# Nanobody mutations at the DivK interface

The target is the bacterial polar-differentiation response regulator DivK: MSKTRVLIVEDEPNIVESLSFILQRADFDIDTALDGAEALWRLHRQSYSALILDLMLPGISGFDVLRSIRSDKVLENLPVIVLTAKGQAADRKAAEATGATAFVTKPFSNEDVVERVRKLTGG

The starting nanobody, numbered sequentially along its chain, is: EVQLVESGGGLVQPGGSLTLSCAASGFTVSDYVAAWYRQAPGKKRELVAYINGQGNTVYMKSVKGRFTISRDNAKNSVYLQMNSLRAEDTAVYYCAFVNSETYAEYWGQGTLVTVSS

Folding the sequences together gives this model.
Amino acid sequence: MSKTRVLIVEDEPNIVESLSFILQRADFDIDTALDGAEALWRLHRQSYSALILDLMLPGISGFDVLRSIRSDKVLENLPVIVLTAKGQAADRKAAEATGATAFVTKPFSNEDVVERVRKLTGG
Amino acid sequence: EVQLVESGGGLVQPGGSLTLSCAASGFTVSDYVAAWYRQAPGKKRELVAYINGQGNTVYMKSVKGRFTISRDNAKNSVYLQMNSLRAEDTAVYYCAFVNSETYAEYWGQGTLVTVSS
């Protein structure tokens, strides 16, 4: 049985490691990308059931990644969970307008992350 | 048979301009996501600019405002207009295409851009 595959786009190694561990224990397959360019290319090279996206990325902006996804006929319906920092209401509003599916505020609980991903992937 | 012909590279002074071209045969570029990558000696290949099948563009921060990716469907080609060139833009530039439905992926052979006084 193939597992549900999730892409994590985050440049902070400790966050990537934590999310990967949490979701792998919840029986998800995980790929990671440290910047928006890697993320975009990965999204076109294989199928993912959901994307976890930090908007504050080096190189290509996370907003540009999200905009590209929603303007692509193959990817337009991909669930995107945006990682937000506390007190970033303007970024949350902008991401919502750009097509974010859900939000998780940092710092996050393991249970909240897993529940969000399961709800959006049917897993 | 799929072929990619890259052109437009060369030696240019800082502040100068170049236009890179990537002409494709064997597939329709408008059905693909297209990108320009670059690789400097001893460094990883990095995405410079991206255009999806619907015309949405994305640029790495260091080139935004200086570089423009575009597509010409009549010529089955993708271009990179590079303005205000800097020494750090020196690299081999590659065009790349991927179809999101079939995952077919094609890469050019590369064209050298050298920015030096």
């Amino acid at each position: 049985m193939s597992k549900t595959r999730v892409l994590i786009v985050e440049d902070e190694p400790n966050i990537v490691e934590s999310l990967s561990f949490i979701l792998q224990r919840a029986d998800f397959d995980i790929d990671t990308a440290l910047d928006g360019a890697e993320a975009l290319w990965r999204l076109h090279r294989q199928s993912y059931s959901a994307l976890i996206l930090d908007l504050m990325l080096p190189g290509i902006s996370g907003f540009d990644v999200l905009r590209s996804i929603r303007s692509d006929k193959v990817l337009e319906n991909l669930p995107v969970i945006v990682l937000t920092a506390k007190g970033q209401a303007a970024d949350r509003k902008a991401a919502e307008a750009t097509g974010a599916t859900a939000f998780v505020t940092k710092p996050f609980s393991n249970e909240d992350v897993v529940e969000r991903v399961r709800k959006l992937t049917g897993g | 048979e799929v072929q990619l012909v890259e052109s437009g590279g060369g030696l240019v002074q800082p502040g100068g301009s170049l236009t890179l071209s990537c002409a494709a045969s064997g597939f329709t570029v408008s059905d693909y996501v297209a990108a320009w990558y670059r690789q400097a000696p001893g460094k990883k290949r990095e995405l410079v600019a991206y255009i999806n099948g619907q015309g949405n563009t994305v640029y790495m921060k260091s080139v935004k405002g200086r570089f423009t990716i575009s597509r010409d469907n009549a010529k089955n080609s993708v271009y990179l207009q590079m303005n205000s060139l800097r020494a750090e833009d020196t690299a081999v530039y590659y065009c790349a295409f991927v179809n999101s439905e079939t995952y077919a992926e094609y890469w050019g052979q590369g064209t050298l851009v050298t920015v030096s006084s």

All structures and outcomes here are computed predictions, and real binding may differ.

## The CDR2 and CDR3 contacts

Trial 1. Binder Asn52 hydrogen-bonds to target Ser71, while binder Tyr103 lies against target His44, Arg45 and Gln46 and bonds to the Ser47 backbone. What does Asn52Asp + Tyr103Ile do?

Prediction: Binding is expected to weaken greatly, and no reliable pose emerges. Lost hydrogen bonds at either site could be responsible. The starting design remains the template, the best design so far.

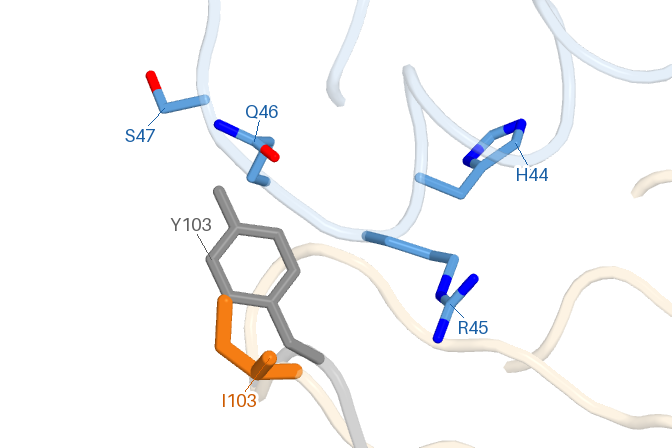
Tyr103Ile overlaid on the template's pose, with the old side chain gray, the new one orange, and target His44, Arg45, Gln46 and Ser47 blue. Throughout, dashed lines are the polar contacts of just the one model drawn; some don't hold up in repeat predictions, and the text doesn't count them.

Trial 2. Binder Tyr50 rests on target Leu40 and His44 and hydrogen-bonds to His44 and Ser68. Binder Val58 touches target Leu40 and Ile60. How does Tyr50Ala + Val58Met fare?

Prediction: The pair is predicted to be very damaging, leaving the nanobody's placement uncertain. Alanine offers neither ring nor hydroxyl, though the longer methionine may also interfere.

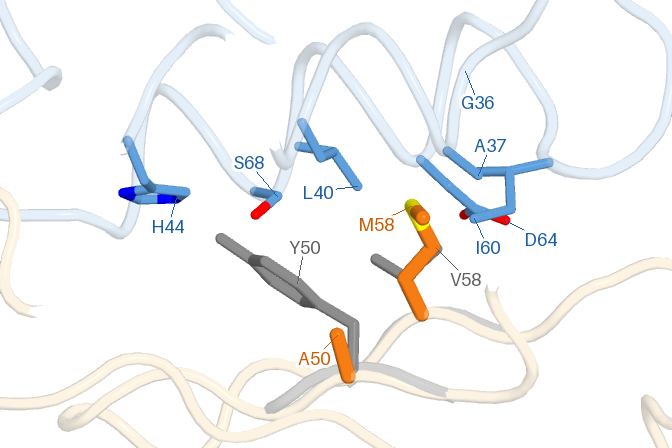
Tyr50Ala + Val58Met overlaid on the template's pose, near target Leu40, His44, Ile60 and Ser68.

Trial 3. Binder Asn99 only grazes target His44, which binder Tyr50 engages closely. What follows from Tyr50Thr + Asn99Thr?

Prediction: Modelled binding falls sharply, with no dependable pose. Threonine keeps a hydroxyl at position 50 but probably lacks tyrosine's reach. An effect from position 99 cannot be excluded.

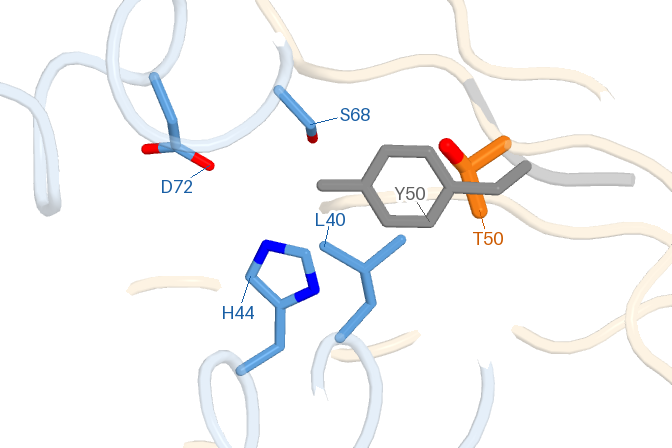
Tyr50Thr with target Leu40, His44, Ser68 and Asp72.

Trial 4. Binder Tyr103 spans target His44 to Ser47. What happens with Tyr103Leu alone?

Prediction: This is predicted to weaken binding severely, and no convincing complex forms. A shorter, wholly nonpolar side chain seems a poor match for this polar patch.

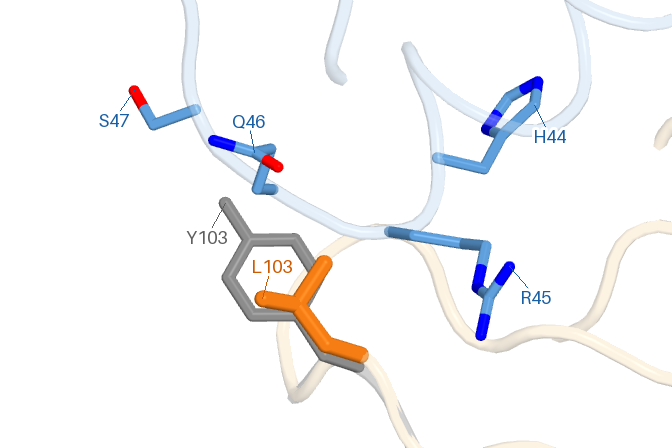
Tyr103Leu overlaid on the template's pose, beside target His44, Arg45, Gln46 and Ser47.

Trial 5. Binder Glu101, in CDR3, just brushes target Val74. What is the effect of Glu101Arg?

Prediction: The mutation is predicted to strengthen binding and joins the template. Arg101 settles against target Val74, suggesting that its longer hydrocarbon stem reaches this loop better.

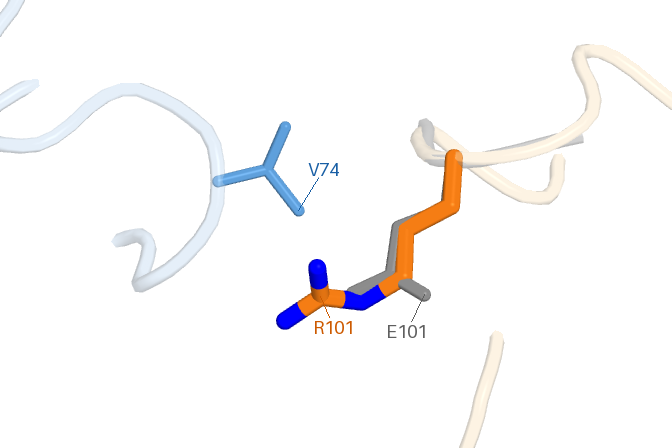
Glu101Arg with target Val74.

Trial 6. Binder Asn52 and Tyr103 hydrogen-bond to target Ser71 and the Ser47 backbone, respectively. How does Asn52Thr + Tyr103Gln compare?

Prediction: Much weaker binding is expected, and the pose is unresolved. Both replacements are polar, so length and geometry probably matter at one or both sites.

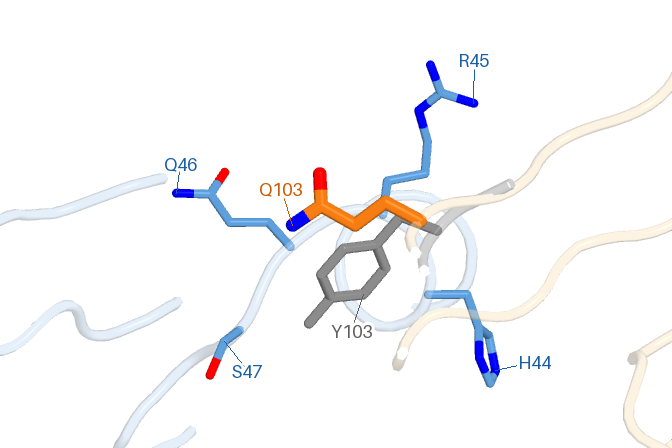
Tyr103Gln overlaid on the template's pose, near target His44, Arg45, Gln46 and Ser47.

## Around the target helix bearing Ser71

Trial 7. Binder Ser30, in CDR1, has no steady target contact, and binder Asn56, in CDR2, touches target Ser71. What does Ser30Gly + Asn56Phe do?

Prediction: The pair is predicted to be advantageous, and both mutations are carried forward. Phe56 covers target Arg67, Ser68 and Ser71, while Gly30 makes no lasting contact. The ring's broader packing is a plausible cause, although glycine's share is unknown.

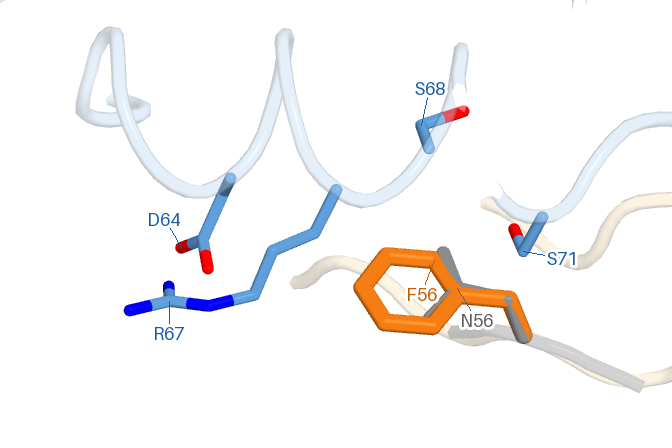
Asn56Phe with target Asp64, Arg67, Ser68 and Ser71.

Trial 8. With binder Phe56 lying across target Arg67, Ser68 and Ser71, what comes of Phe56Ser?

Prediction: It is predicted to weaken binding. Ser56 hydrogen-bonds to target Ser71 but gives up the ring's packing, and binder Leu47 loses target Ile60. Covering this helix appears more valuable than adding that bond.

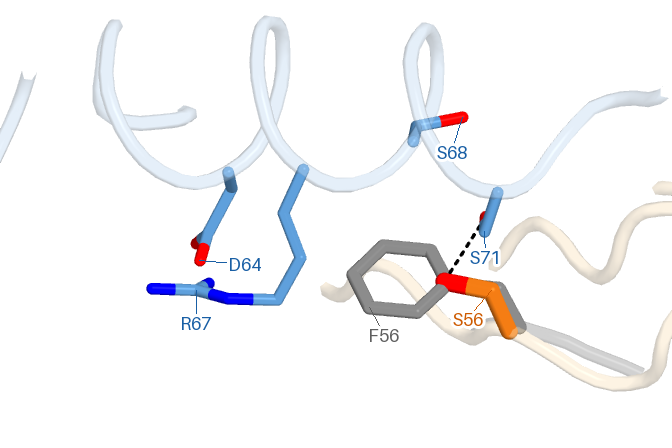
Phe56Ser with target Asp64, Arg67, Ser68 and Ser71.

Trial 9. Binder Asn52 bonds to target Ser71, and binder Glu105, in CDR3, touches target Trp41 and forms a salt bridge with Arg45. How does Asn52Glu + Glu105Trp fare?

Prediction: A large loss of binding is computed, without a trustworthy pose. Tryptophan cannot keep the salt bridge, and glutamate adds length and charge at position 52. Either could be the cause.

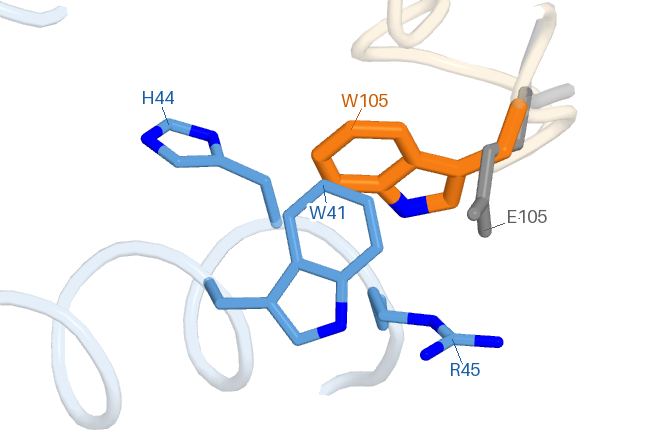
Glu105Trp overlaid on the template's pose, beside target Trp41, His44 and Arg45.

Trial 10. The same contacts with target Ser71, Trp41 and Arg45 are involved in Asn52Arg + Glu105Leu. What results?

Prediction: This pair is also predicted to be highly damaging, with no settled placement. Arginine may crowd the helix, and leucine cannot pair with target Arg45, but the effects are not separated.

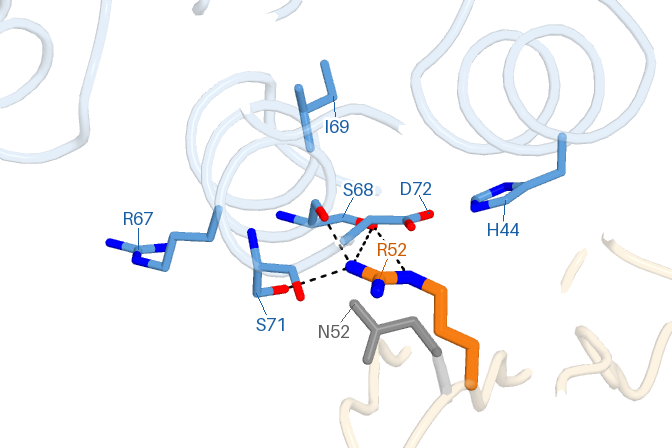
Asn52Arg with target His44, Arg67, Ser68, Ser71 and Asp72.

## Around target Arg45

Trial 11. Binder Val29, in CDR1, has no consistent target contact, while binder Tyr103 lies along target His44 to Ser47 and bonds to the Ser47 backbone. What does Val29Ile + Tyr103Lys do?

Prediction: Together they are predicted to strengthen binding, and both enter the template. Lys103 touches target Arg45 and Gln46, Ile29 has no steady partner, and binder Glu105 gains a hydrogen bond to target Trp41. Binder Leu47 loses target Ile60, and binder Tyr50 loses its bond to target Ser68. These contacts do not clearly explain the gain, and neither mutation can be credited alone.

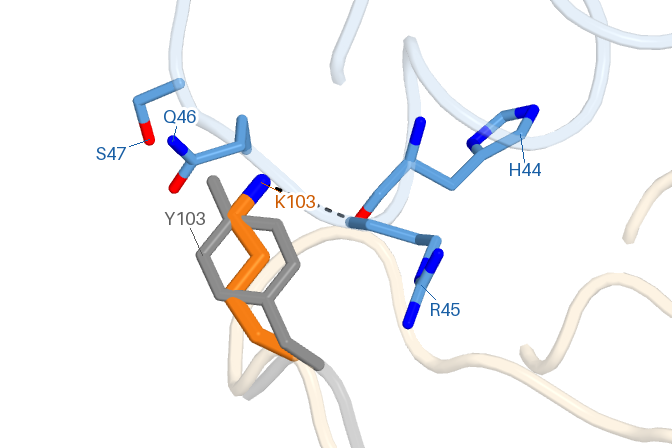
Tyr103Lys with target His44, Arg45, Gln46 and Ser47.

Trial 12. Binder Glu105 now hydrogen-bonds to target Trp41 and pairs with Arg45. What is the effect of Glu105Arg?

Prediction: Far weaker binding is expected. Arg105 still touches target Trp41 but puts a positive charge beside Arg45, and binder Ala35 and Ala96 lose that tryptophan. Repulsion in place of a salt bridge is the likely reason.

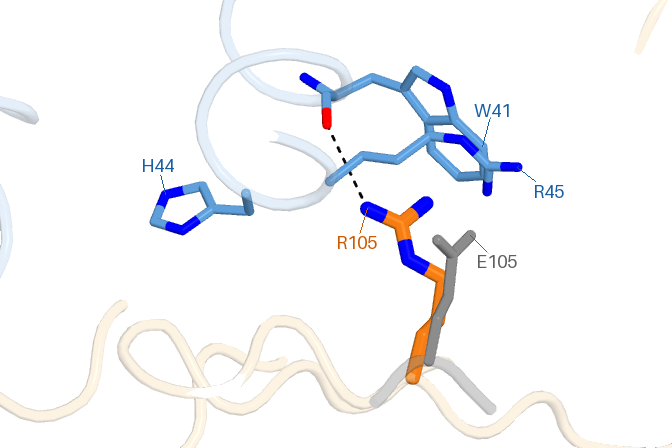
Glu105Arg with target Trp41, His44 and Arg45.

Trial 13. Binder Lys103 rests against target Arg45 and Gln46. How does Lys103Leu compare?

Prediction: The mutation is predicted to be damaging. Leu103 keeps only target Arg45, and binder Glu105 loses target Trp41, although binder Tyr50 regains its bond to target Ser68. As in trial 4, this patch seems to prefer a long side chain with a polar tip.

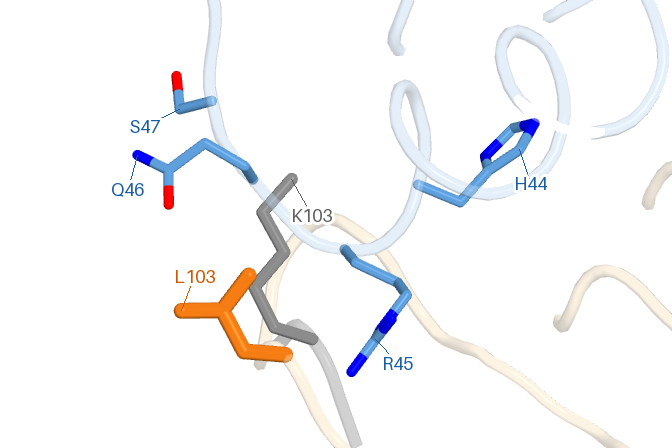
Lys103Leu with target His44, Arg45, Gln46 and Ser47.

Trial 14. Binder Phe56 covers target Arg67, Ser68 and Ser71, and binder Lys103 meets target Arg45 and Gln46. What follows from Phe56Val + Lys103Arg?

Prediction: Modelled binding weakens. Arg103 keeps lysine's packing and adds hydrogen bonds to target Ser47 and the His44 backbone, but Val56 scarcely reaches the helix. Losing the ring may outweigh those bonds, though arginine is not tested alone.

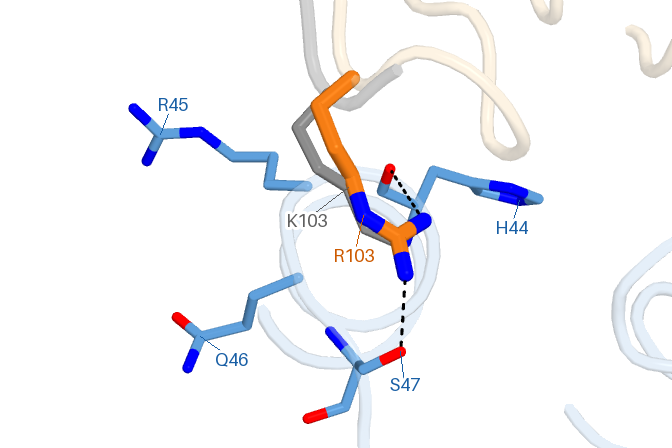
Lys103Arg with target His44, Arg45, Gln46 and Ser47.

## Target His44 and the stretch from Ser71 to Val74

Trial 15. Binder Gln54, in CDR2, touches target Lys73 and hydrogen-bonds to its backbone. What does Gln54Glu do?

Prediction: It is predicted to be tolerated, with binding about unchanged, and the template keeps Gln54. Glu54 retains the packing without the bond and forms no salt bridge, suggesting that the bond matters little.

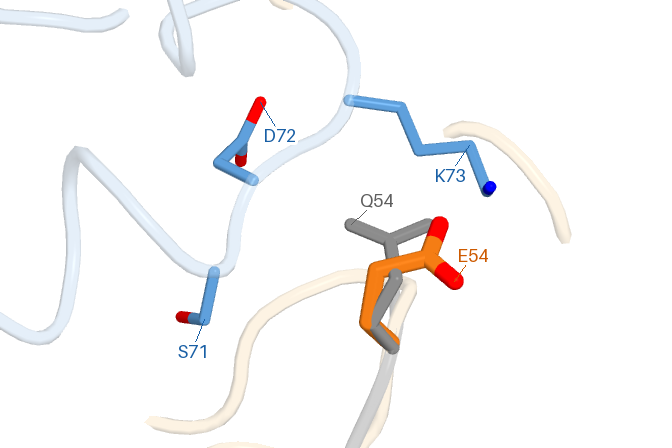
Gln54Glu with target Ser71, Asp72 and Lys73.

Trial 16. In CDR3, binder Phe97 skims target Trp41, while binder Ser100 hydrogen-bonds to target His44 and touches Val74. How does Phe97His + Ser100Tyr fare?

Prediction: The pair is predicted to weaken binding greatly. His97 remains marginal, Tyr100 finds no steady contact, and binder Arg101 loses target Val74. Tyrosine may be too bulky for serine's place, or His97 may disturb the loop.

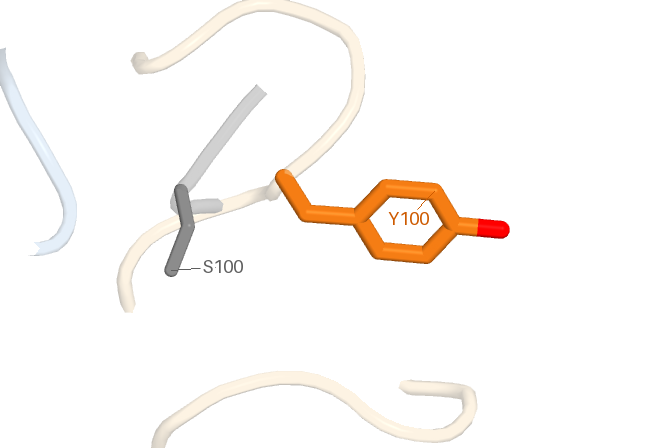
Ser100Tyr, with the template overlaid on the new pose and no target residue near enough to draw.

Trial 17. Binder Asn52 hydrogen-bonds to target Ser71. What happens with Asn52Thr alone?

Prediction: A steep drop in binding is expected. Thr52 merely grazes target His44, the nanobody shifts, and binder Tyr50 loses its bond to that histidine and meets target Trp41. Asparagine's amide probably holds CDR2 in register, which fits the poor outcome of every pair that replaces it.

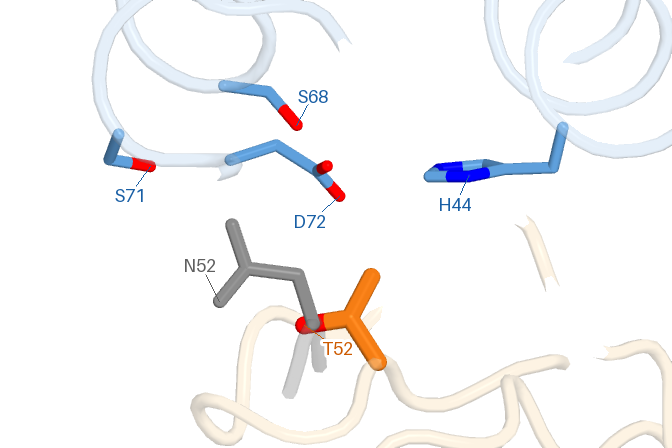
Asn52Thr with target His44, Ser68, Ser71 and Asp72.

## The whole interface

The best design carries Val29Ile + Ser30Gly + Asn56Phe + Glu101Arg + Tyr103Lys and is predicted to bind far better than the start, in a confidently modelled pose: EVQLVESGGGLVQPGGSLTLSCAASGFTIGDYVAAWYRQAPGKKRELVAYINGQGFTVYMKSVKGRFTISRDNAKNSVYLQMNSLRAEDTAVYYCAFVNSRTKAEYWGQGTLVTVSS

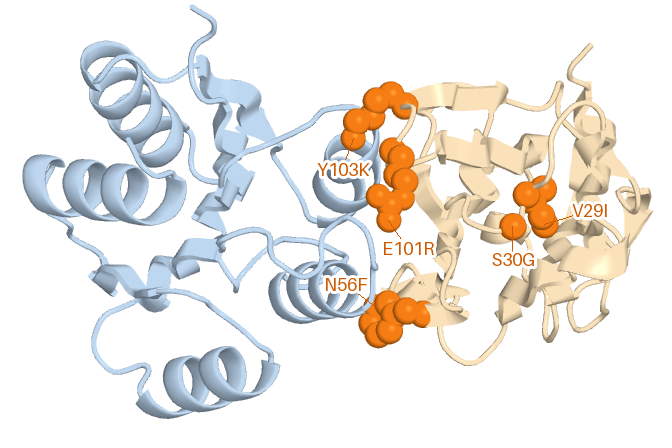
The final complex, with DivK pale blue, the nanobody pale orange and the side chains that differ from the start as orange spheres.

The predictions favor a binder that surrounds target Trp41 with Ala35, Tyr37, Ala96, Val98 and Trp107, and meets target His44 with Tyr50 and a small, polar Ser100. The single mutations argue most strongly for binder Asn52 facing target Ser71 and an acidic binder Glu105 facing target Arg45. Around this core, the favored binder has an aromatic ring at position 56, arginine at 101 and a long, polar-tipped residue at 103, while 54 accepts glutamine or glutamate.

The predictions disfavor replacing binder Asn52, a positive charge at 105, a small residue at 56 and leucine at 103. On the less direct evidence of paired mutations, they also disfavor shrinking Tyr50 or enlarging Ser100.